The target is a response regulator receiver domain-containing protein from the Rhizobium/Agrobacterium group. Its site combines a helical face, where hydrophobic and acidic side chains sit side by side, with the neighboring loops. The binder is a 126-residue nanobody, numbered sequentially rather than by an antibody scheme.

Target sequence: MFAPILLLEDQPFIALDLEEVLDESGHPNHVTFTTCVEASEWLEVNTPSLAIVDPRLSDGMCTVVVRRLSELAVPFIVYSGEGESLRAAEPAFASGHLLGKPALPDEMIAAVTRALNPV

Starting nanobody: QVQLVESGGGLVQAGGSLRLSCAVSGRTSSSYGTGWFRQAPGKEREFVAGIILSTGRTYVADSAKGRFTISRDNAKNSVYLQMDSLKPEDTALYYCAAIRLSGYDDDTGSKYAEYWGQGTQVTVSS

The two are predicted to dock like this:
């Protein structure tokens, strides 16, 4: 059984879109959290195969989460509408692959595939 | 600067149908998509259905799956919610919304959308 893909997204429509794209591409094992705190607590006892992270959730910037993912050597995709302003504001997100919202399904799947199969 | 105007609400008996319309006017939005939300008295606003601007893909919340259909007409800059097999539980104020790109809550208390319409009432009698 593969480790789940972690999704951080508090916008329910965007979360459904992400979940459906993953399901359609053969990645049905995923877990979604709407706050940085929930994700941080989950990461205390779980290790995902990959994370797709909206860096700004309802409880703030998820800097702590991405630092933890880096400590665990878990690849992550930064799924954001903020682009380069995010990188300037918080360098911890620079370790992730930046992907702009809204991504086409093929763009998302390519990012997921690359993250799961690093060369 | 974006305006969304809902229409098509009303009173209908259980098992009936309604079609809601959302006319979008103003400058082109950089939103994720256009969505329908609803709020019943004493409850939180909840997502009902949405359409993604870039792909045209549609999603419907589990509570409405198989009964509601969202579509759009780009020439008229309009989005529609076809509601079939209506239940008393569907009674609510229905809002059309321009879905924001960020998950960040704004200071106005709106956590799902950048712009909201005024709402159209749907009442389903048993």
């Amino acid at each position: 059984m593969f480790a789940p893909i972690l999704l951080l997204e508090d916008q329910p429509f965007i979360a459904l879109d992400l979940e459906e794209v993953l399901d359609e591409s053969g990645h049905p094992n995923h877990v979604t959290f709407t706050t940085c705190v929930e994700a941080s607590e989950w990461l205390e006892v779980n290790t995902p195969s990959l994370a797709i992270v909206d860096p700004r959730l309802s409880d703030g910037m998820c800097t702590v989460v991405v630092r933890r993912l880096s400590e665990l050597a878990v690849p992550f995709i930064v799924y954001s509408g903020e682009g380069e302003s995010l990188r300037a504001a918080e360098p911890a997100f620079a370790s992730g692959h930046l992907l702009g919202k809204p991504a086409l399904p093929d763009e998302m799947i390519a990012a997921v595939t690359r993250a799961l199969n690093p060369v | 600067q974006v305006q969304l105007v809902e229409s098509g609400g009303g009173l209908v008996q259980a098992g009936g149908s309604l079609r809601l319309s959302c006319a979008v006017s103003g400058r082109t939005s950089s939103s994720y998509g256009t969505g329908w939300f609803r709020q019943a008295p004493g409850k939180e606003r909840e997502f009902v259905a949405g359409i993604i601007l870039s792909t045209g893909r549609t999603y419907v919340a589990d509570s409405a799956k198989g009964r509601f259909t969202i579509s759009r007409d780009n020439a008229k800059n309009s989005v529609y919610l076809q509601m079939d097999s209506l239940k008393p539980e569907d009674t609510a104020l229905y809002y059309c919304a321009a879905i924001r790109l960020s998950g960040y809550d704004d200071d106005t208390g709106s956590k799902y959308a950048e712009y909201w319409g005024q709402g159209t009432q749907v009442t389903v009698s048993s």

All structures and outcomes here are computed predictions, and none was measured. In the starting model, the nanobody's Tyr32, Phe47, Ile52, Tyr59 and Ile99 gathered around target Phe13. Binder Tyr32 and Tyr59 also hydrogen-bonded to target Asp17, and binder Arg57 formed a salt bridge with target Glu24.

## Mutant 1: Y32K/Y112T

With Y32K/Y112T, the modeled complex seemed more loosely bound. Tyr32 in CDR1 had lain against target Phe13, Ile14, Asp17 and Pro102, while Tyr112 in CDR3 had touched target Gln11 and Pro12. The mutant could not be placed reliably. Losing the aromatic surfaces may have hurt, but neither mutation can be blamed alone.

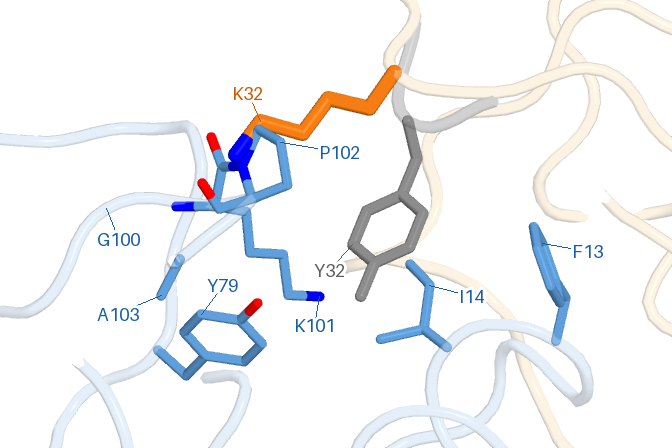
Y32K laid onto the earlier pose near target Phe13, Ile14 and Pro102, with the old side chain gray, the new one orange and target residues blue. Here and below, any dashes link polar atoms that lie close in one sampled model; the description keeps to bonds found in a majority of the models.

## Mutant 2: S54T/Y59W

For the binder carrying S54T/Y59W, the predicted association was disfavored relative to the starting design. In CDR2, Ser54 had only grazed target Pro102, whereas Tyr59 had stretched along target Phe13, Leu16, Asp17 and Glu20. No dependable pose emerged. Tryptophan is bulkier and lacks the hydroxyl that suits Asp17, a possible cause that cannot be separated from S54T.

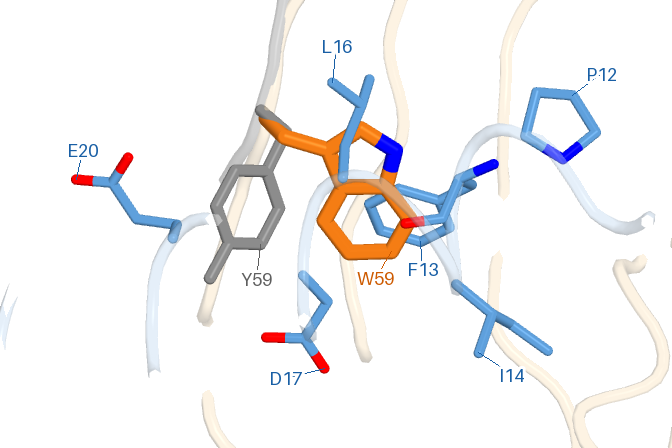
Y59W laid onto the earlier pose beside target Phe13, Leu16, Asp17 and Glu20.

## Mutant 3: I51Q/R100N

The I51Q/R100N mutant showed essentially unchanged predicted binding and was not kept. Position 51 in CDR2 brushed target Phe13 with either side chain, and position 100 in CDR3 lost only a faint contact with target Ile14. Both seem to have contributed little directly. Elsewhere, binder Lys111 reached target Asp54 and Arg56, with no net benefit.

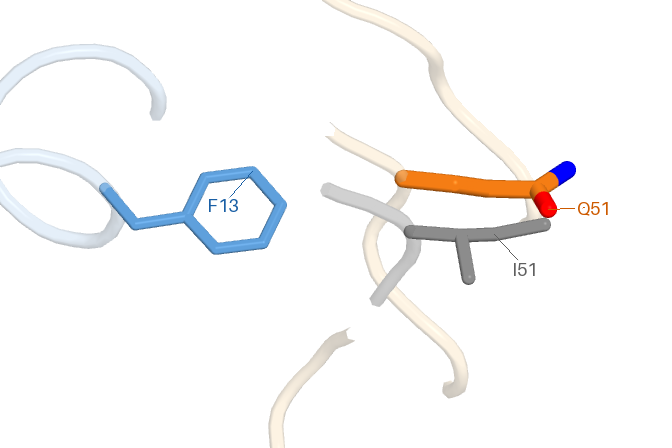
I51Q next to target Phe13.

## Mutant 4: K111Y

Relative to the starting design, K111Y was predicted to bind about the same. Lys111 in CDR3 had skimmed target Gln11, and the tyrosine formed a backbone hydrogen bond to it, as did binder Arg100. Such bonds need no aromatic ring, so the new side chain may have added little in this pose. The starting design stayed in place.

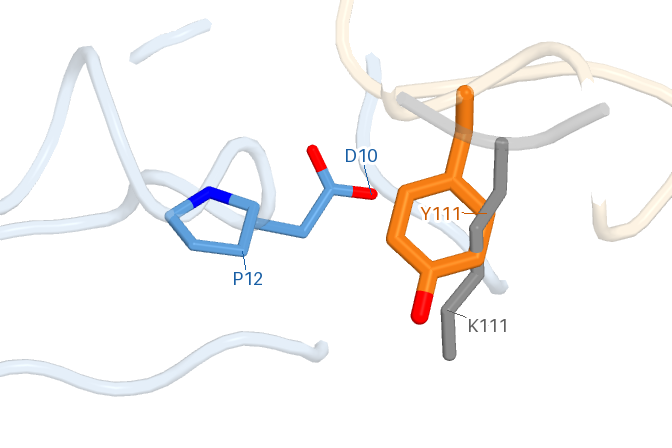
K111Y with target Asp10 and Pro12.

## Mutant 5: S54I/K111Y

Predicted binding improved after S54I/K111Y, making this the best design so far. Where Ser54 had hardly reached target Pro102, the isoleucine settled against both Pro102 and Leu104, a natural match for a hydrophobic side chain. Binder Tyr111 now rested on target Ser58. Because K111Y alone was neutral, S54I probably supplied the gain, although the two may have cooperated.

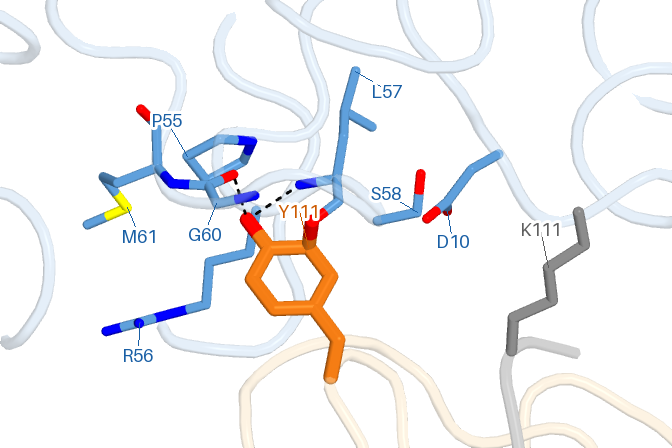
K111Y, with the old binder laid onto the new pose, near target Asp10, Leu57 and Ser58.

## Mutant 6: G50L/Y111V

When G50L/Y111V was modeled, it appeared to impair binding severely. Gly50 in CDR2 had sat just within reach of target Phe13, so a leucine there might crowd that ring. Valine at binder position 111 also removed the tyrosine that had met target Ser58. Without a trustworthy pose, both explanations remain tentative.

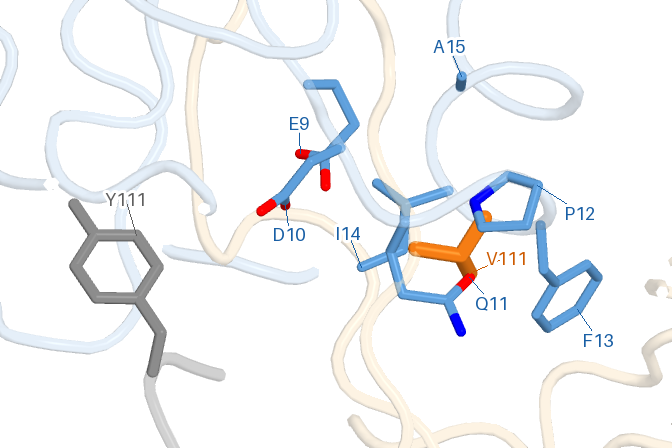
Y111V laid onto the earlier pose near target Asp10, Gln11 and Pro12.

## Mutant 7: I52E/L101D

With I52E/L101D, the predicted complex seemed far more loosely bound. Ile52 in CDR2 had contacted target Phe13 and Asp17, and Leu101 in CDR3 had lain against target Lys101 and Pro102. The model found no convincing placement for the mutant. Both mutations put charge where hydrophobic packing had been, and target Asp17 may also have repelled the new glutamate.

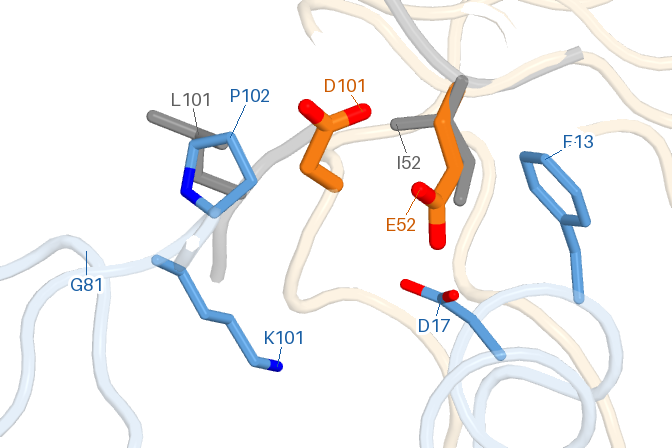
I52E/L101D laid onto the earlier pose among target Phe13, Asp17, Lys101 and Pro102.

## Mutant 8: I99D

For the binder carrying I99D, the computed association was favored over the best design so far, and the mutation was kept. Like the isoleucine, Asp99 in CDR3 fitted against target Gln11, Phe13 and Ile14, but it added hydrogen bonds to the backbone of Phe13 and Ile14. These residues lie at the start of a helix, where exposed amide groups welcome a carboxylate, so the aspartate probably capped it. Binder Phe37 and Ala97 also gained contact with target Phe13, while Tyr59 lost it.

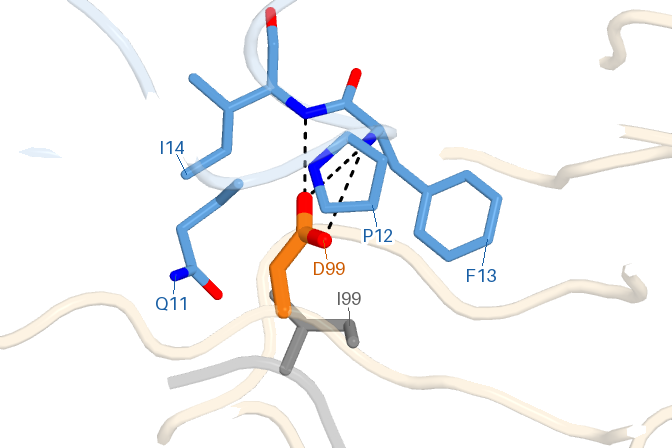
I99D against target Gln11, Pro12, Phe13 and Ile14.

## Mutant 9: G35W/S102T/Y112N

The G35W/S102T/Y112N mutant showed much poorer predicted binding. The original contacts were all light: Gly35 in CDR1 with target Phe13, and in CDR3, Ser102 with target Gly81 and Glu82, and Tyr112 with target Ser58. A tryptophan so near Phe13 could have obstructed it, but the pose was uncertain and no mutation was tested separately.

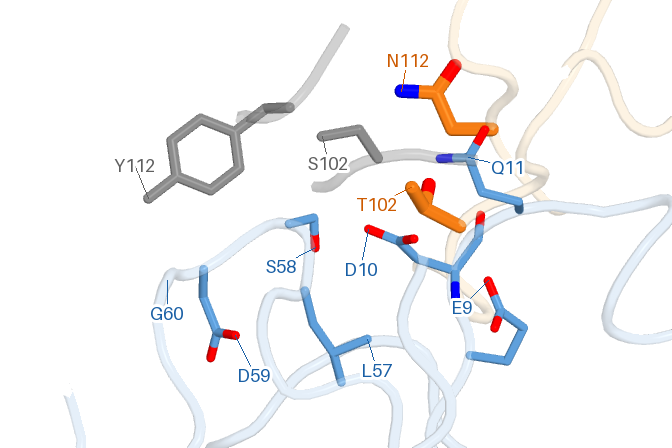
S102T/Y112N laid onto the earlier pose, with target Asp10, Gln11, Leu57 and Ser58.

## Mutant 10: S31I/T55S/S110R

Relative to the best design so far, S31I/T55S/S110R was predicted to bind better, and all three mutations were carried forward. Positions 31 in CDR1 and 110 in CDR3 had no lasting contact with the target before or after. In CDR2, Thr55 had leaned on target Pro105, while the serine only brushed Leu104 and Pro105. These contacts do not explain the gain.

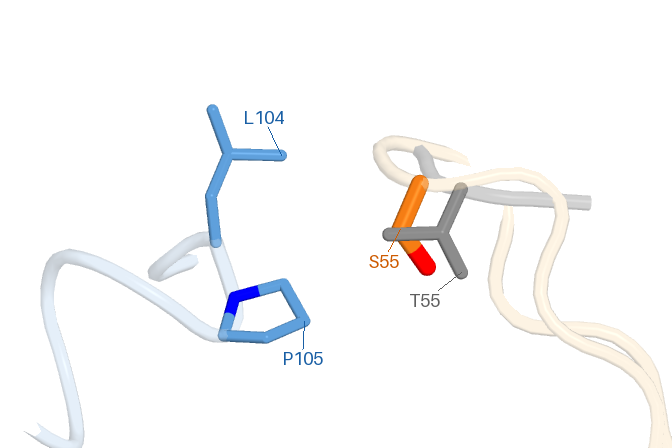
T55S beside target Leu104 and Pro105.

## Mutant 11: Y32N

Predicted binding deteriorated sharply after Y32N. Binder Tyr32 had spanned target Ile14, Asp17 and Pro102 and hydrogen-bonded to Asp17, but asparagine retained only the Ile14 contact. Binder Ile54 also slipped off target Leu104, and binder Ala97 off target Phe13. This single mutation suggests that a short polar side chain cannot replace the ring bridging the target's helix and loop.

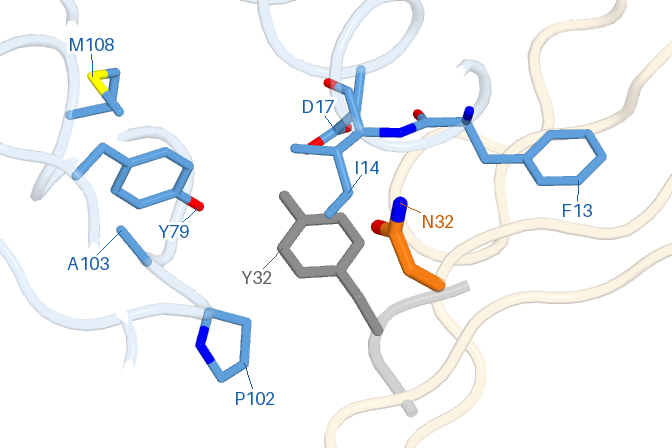
Y32N among target Ile14, Asp17, Tyr79 and Pro102.

## Mutant 12: R57G/L101G/Y104W

In the model, R57G/L101G/Y104W appeared to weaken binding greatly. Removing Arg57 from CDR2 erased salt bridges to target Asp17 and Glu24. In CDR3, glycine left only glancing contacts where Leu101 had covered target Lys101 and Pro102, and position 104 held no stable contact with either ring. Binder Tyr32 and Ser55 picked up target Tyr79 and Pro105, respectively, but the lost charge pairing, lost packing or both presumably mattered more.

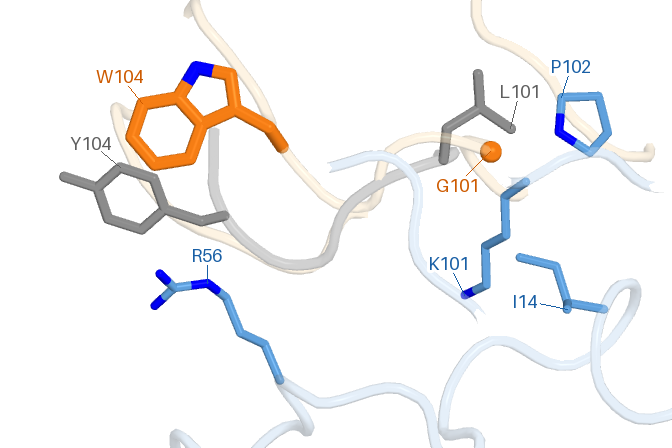
L101G/Y104W with target Ile14, Arg56, Lys101 and Pro102.

## Mutant 13: Y32H/T34K

With Y32H/T34K, the modeled complex seemed much more loosely bound. Both mutations lie in CDR1. His32 kept target Ile14 but lost Asp17 and Pro102, while Lys34 grazed target Phe13 as the threonine had. New contacts from binder Tyr112 to target Asp10 and binder Glu114 to target Pro12 did not compensate. The resemblance to Y32N points toward the missing tyrosine, although T34K may have contributed.

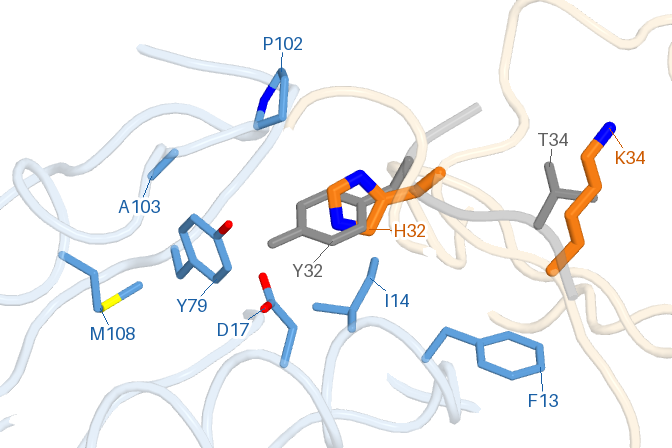
Y32H/T34K near target Phe13, Ile14, Asp17 and Pro102.

## Mutant 14: E114Q

For the binder carrying E114Q, the predicted association was favored, making it the new best design so far. Glu114 in CDR3 had hovered at the edge of target Asp10 and Gln11, whereas the glutamine nestled against target Pro12. Removing a negative charge near Asp10 may have eased repulsion. Elsewhere, binder Tyr32 traded target Asp17 for Tyr79 and Lys101, and binder Tyr104 met target Arg56, so part of the benefit could be indirect.

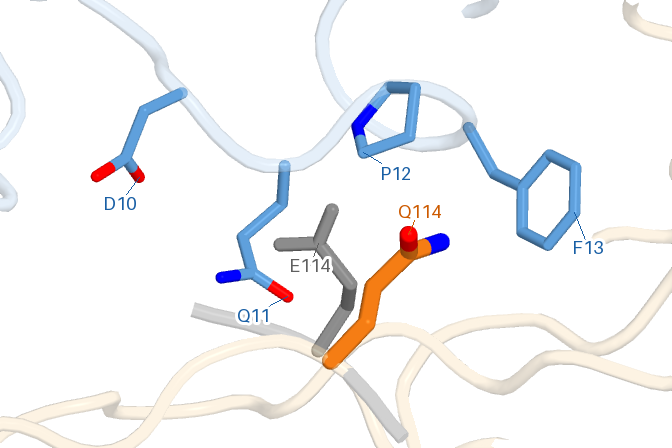
E114Q beside target Asp10, Gln11 and Pro12.

## Mutant 15: D99V

The D99V mutant showed poorer predicted binding. Valine still touched target Gln11 and Phe13, but it lost Ile14 and could not hydrogen-bond to the helix backbone. Binder Tyr32 also left target Tyr79 and Lys101 and returned to Asp17. Together with I99D, this suggests that position 99 benefits more from capping the helix than from hydrophobic packing alone.

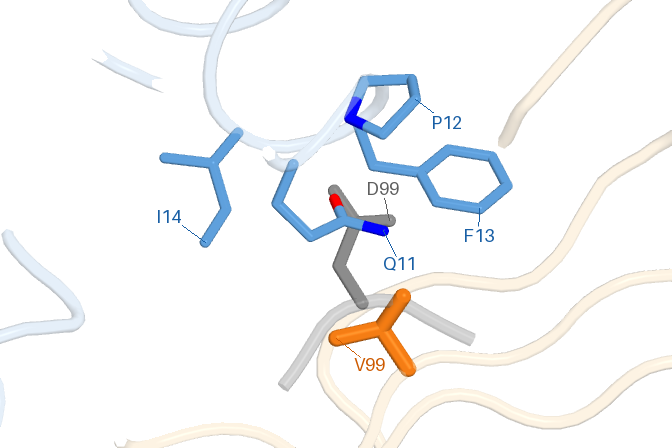
D99V against target Gln11, Pro12, Phe13 and Ile14.

## Mutant 16: I54Y/D99L

Relative to the best design so far, I54Y/D99L was predicted to bind far worse. Binder Leu99 preserved packing with target Gln11, Phe13 and Ile14 but gave up the backbone hydrogen bonds. Binder Tyr54 left target Pro102 and Leu104 for Pro105 and a hydrogen bond to Asp17. The pose shifted, with binder Tyr32 leaving target Tyr79 and binder Arg110 pairing with target Asp10. The loss fits the apparent preference for aspartate at 99, though the bulkier residue at 54 may share the blame.

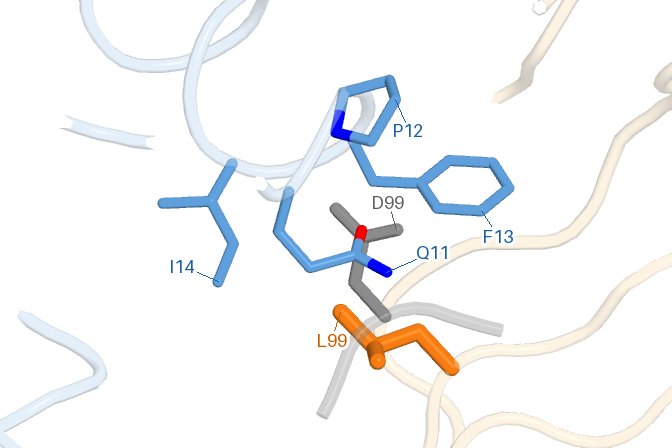
D99L against target Gln11, Pro12, Phe13 and Ile14.

## Mutant 17: D106E

Predicted binding remained comparable after D106E, and the mutation was not kept. Asp106 in CDR3 had sat near target Glu82, another negative charge. The longer glutamate added a hydrogen bond to target Ser85, and binder Ser55 gained contact with target Pro105. The like charges stayed close, however, which may have limited any benefit.

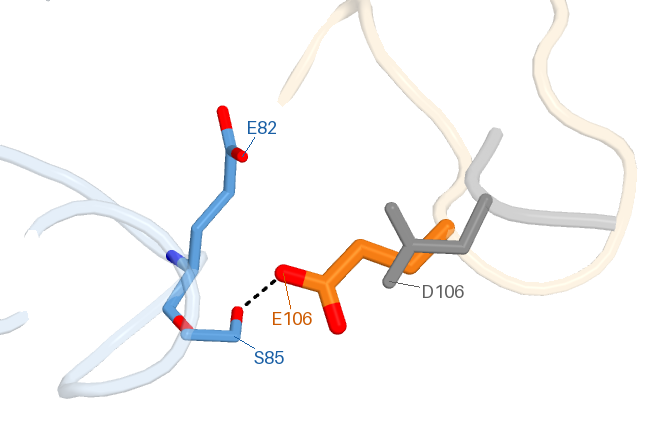
D106E near target Glu82 and Ser85.

## What this target wants

The best design overall was mutant 14, carrying S31I/S54I/T55S/I99D/S110R/K111Y/E114Q. It was predicted to bind far better than the starting nanobody, with a confidently modeled interface.

Final nanobody: QVQLVESGGGLVQAGGSLRLSCAVSGRTSSIYGTGWFRQAPGKEREFVAGIILISGRTYVADSAKGRFTISRDNAKNSVYLQMDSLKPEDTALYYCAADRLSGYDDDTGRYYAQYWGQGTQVTVSS

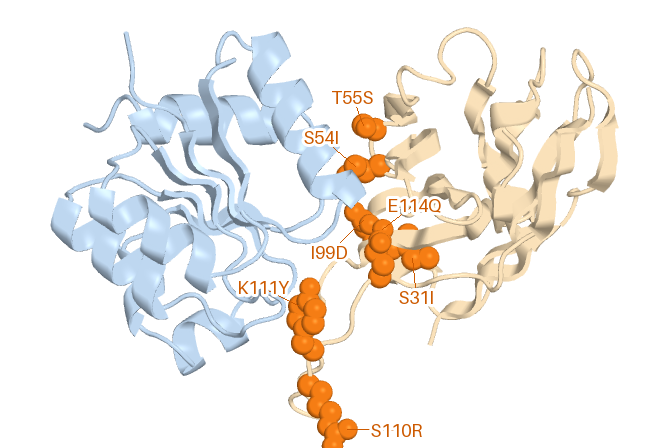
The whole final complex, with the target pale blue, the binder pale orange and the side chains that differ from the start as orange spheres.

The predictions favor a binder that surrounds target Phe13 with nonpolar side chains, here framework Phe37 and Phe47 together with Ile52 and Ala97. At the start of that target helix, they favor aspartate over a hydrophobic residue at binder position 99. Farther along, binder Tyr59 offers a hydrogen bond to target Asp17, and binder Arg57 offers positive charge to Asp17 and Glu24.

Beside the helix, the models favor tyrosine at binder position 32 to bridge target Ile14 and Pro102, supported by aliphatic side chains at binder positions 54 and 101. Near target Asp10, they prefer neutral glutamine to glutamate at binder position 114. Binder Tyr111 contacts target Asp10, Gln11, Leu57 and Ser58, though it brought no predicted gain alone.

The clearest things to avoid are shrinking binder Tyr32 and giving up the hydrogen bonds of Asp99. Less certainly, because the mutations came in combinations, the predictions also argue against bulk at binder Gly35 and Gly50, acids at Ile52 and Leu101, and stripping the side chains from Arg57 and Leu101.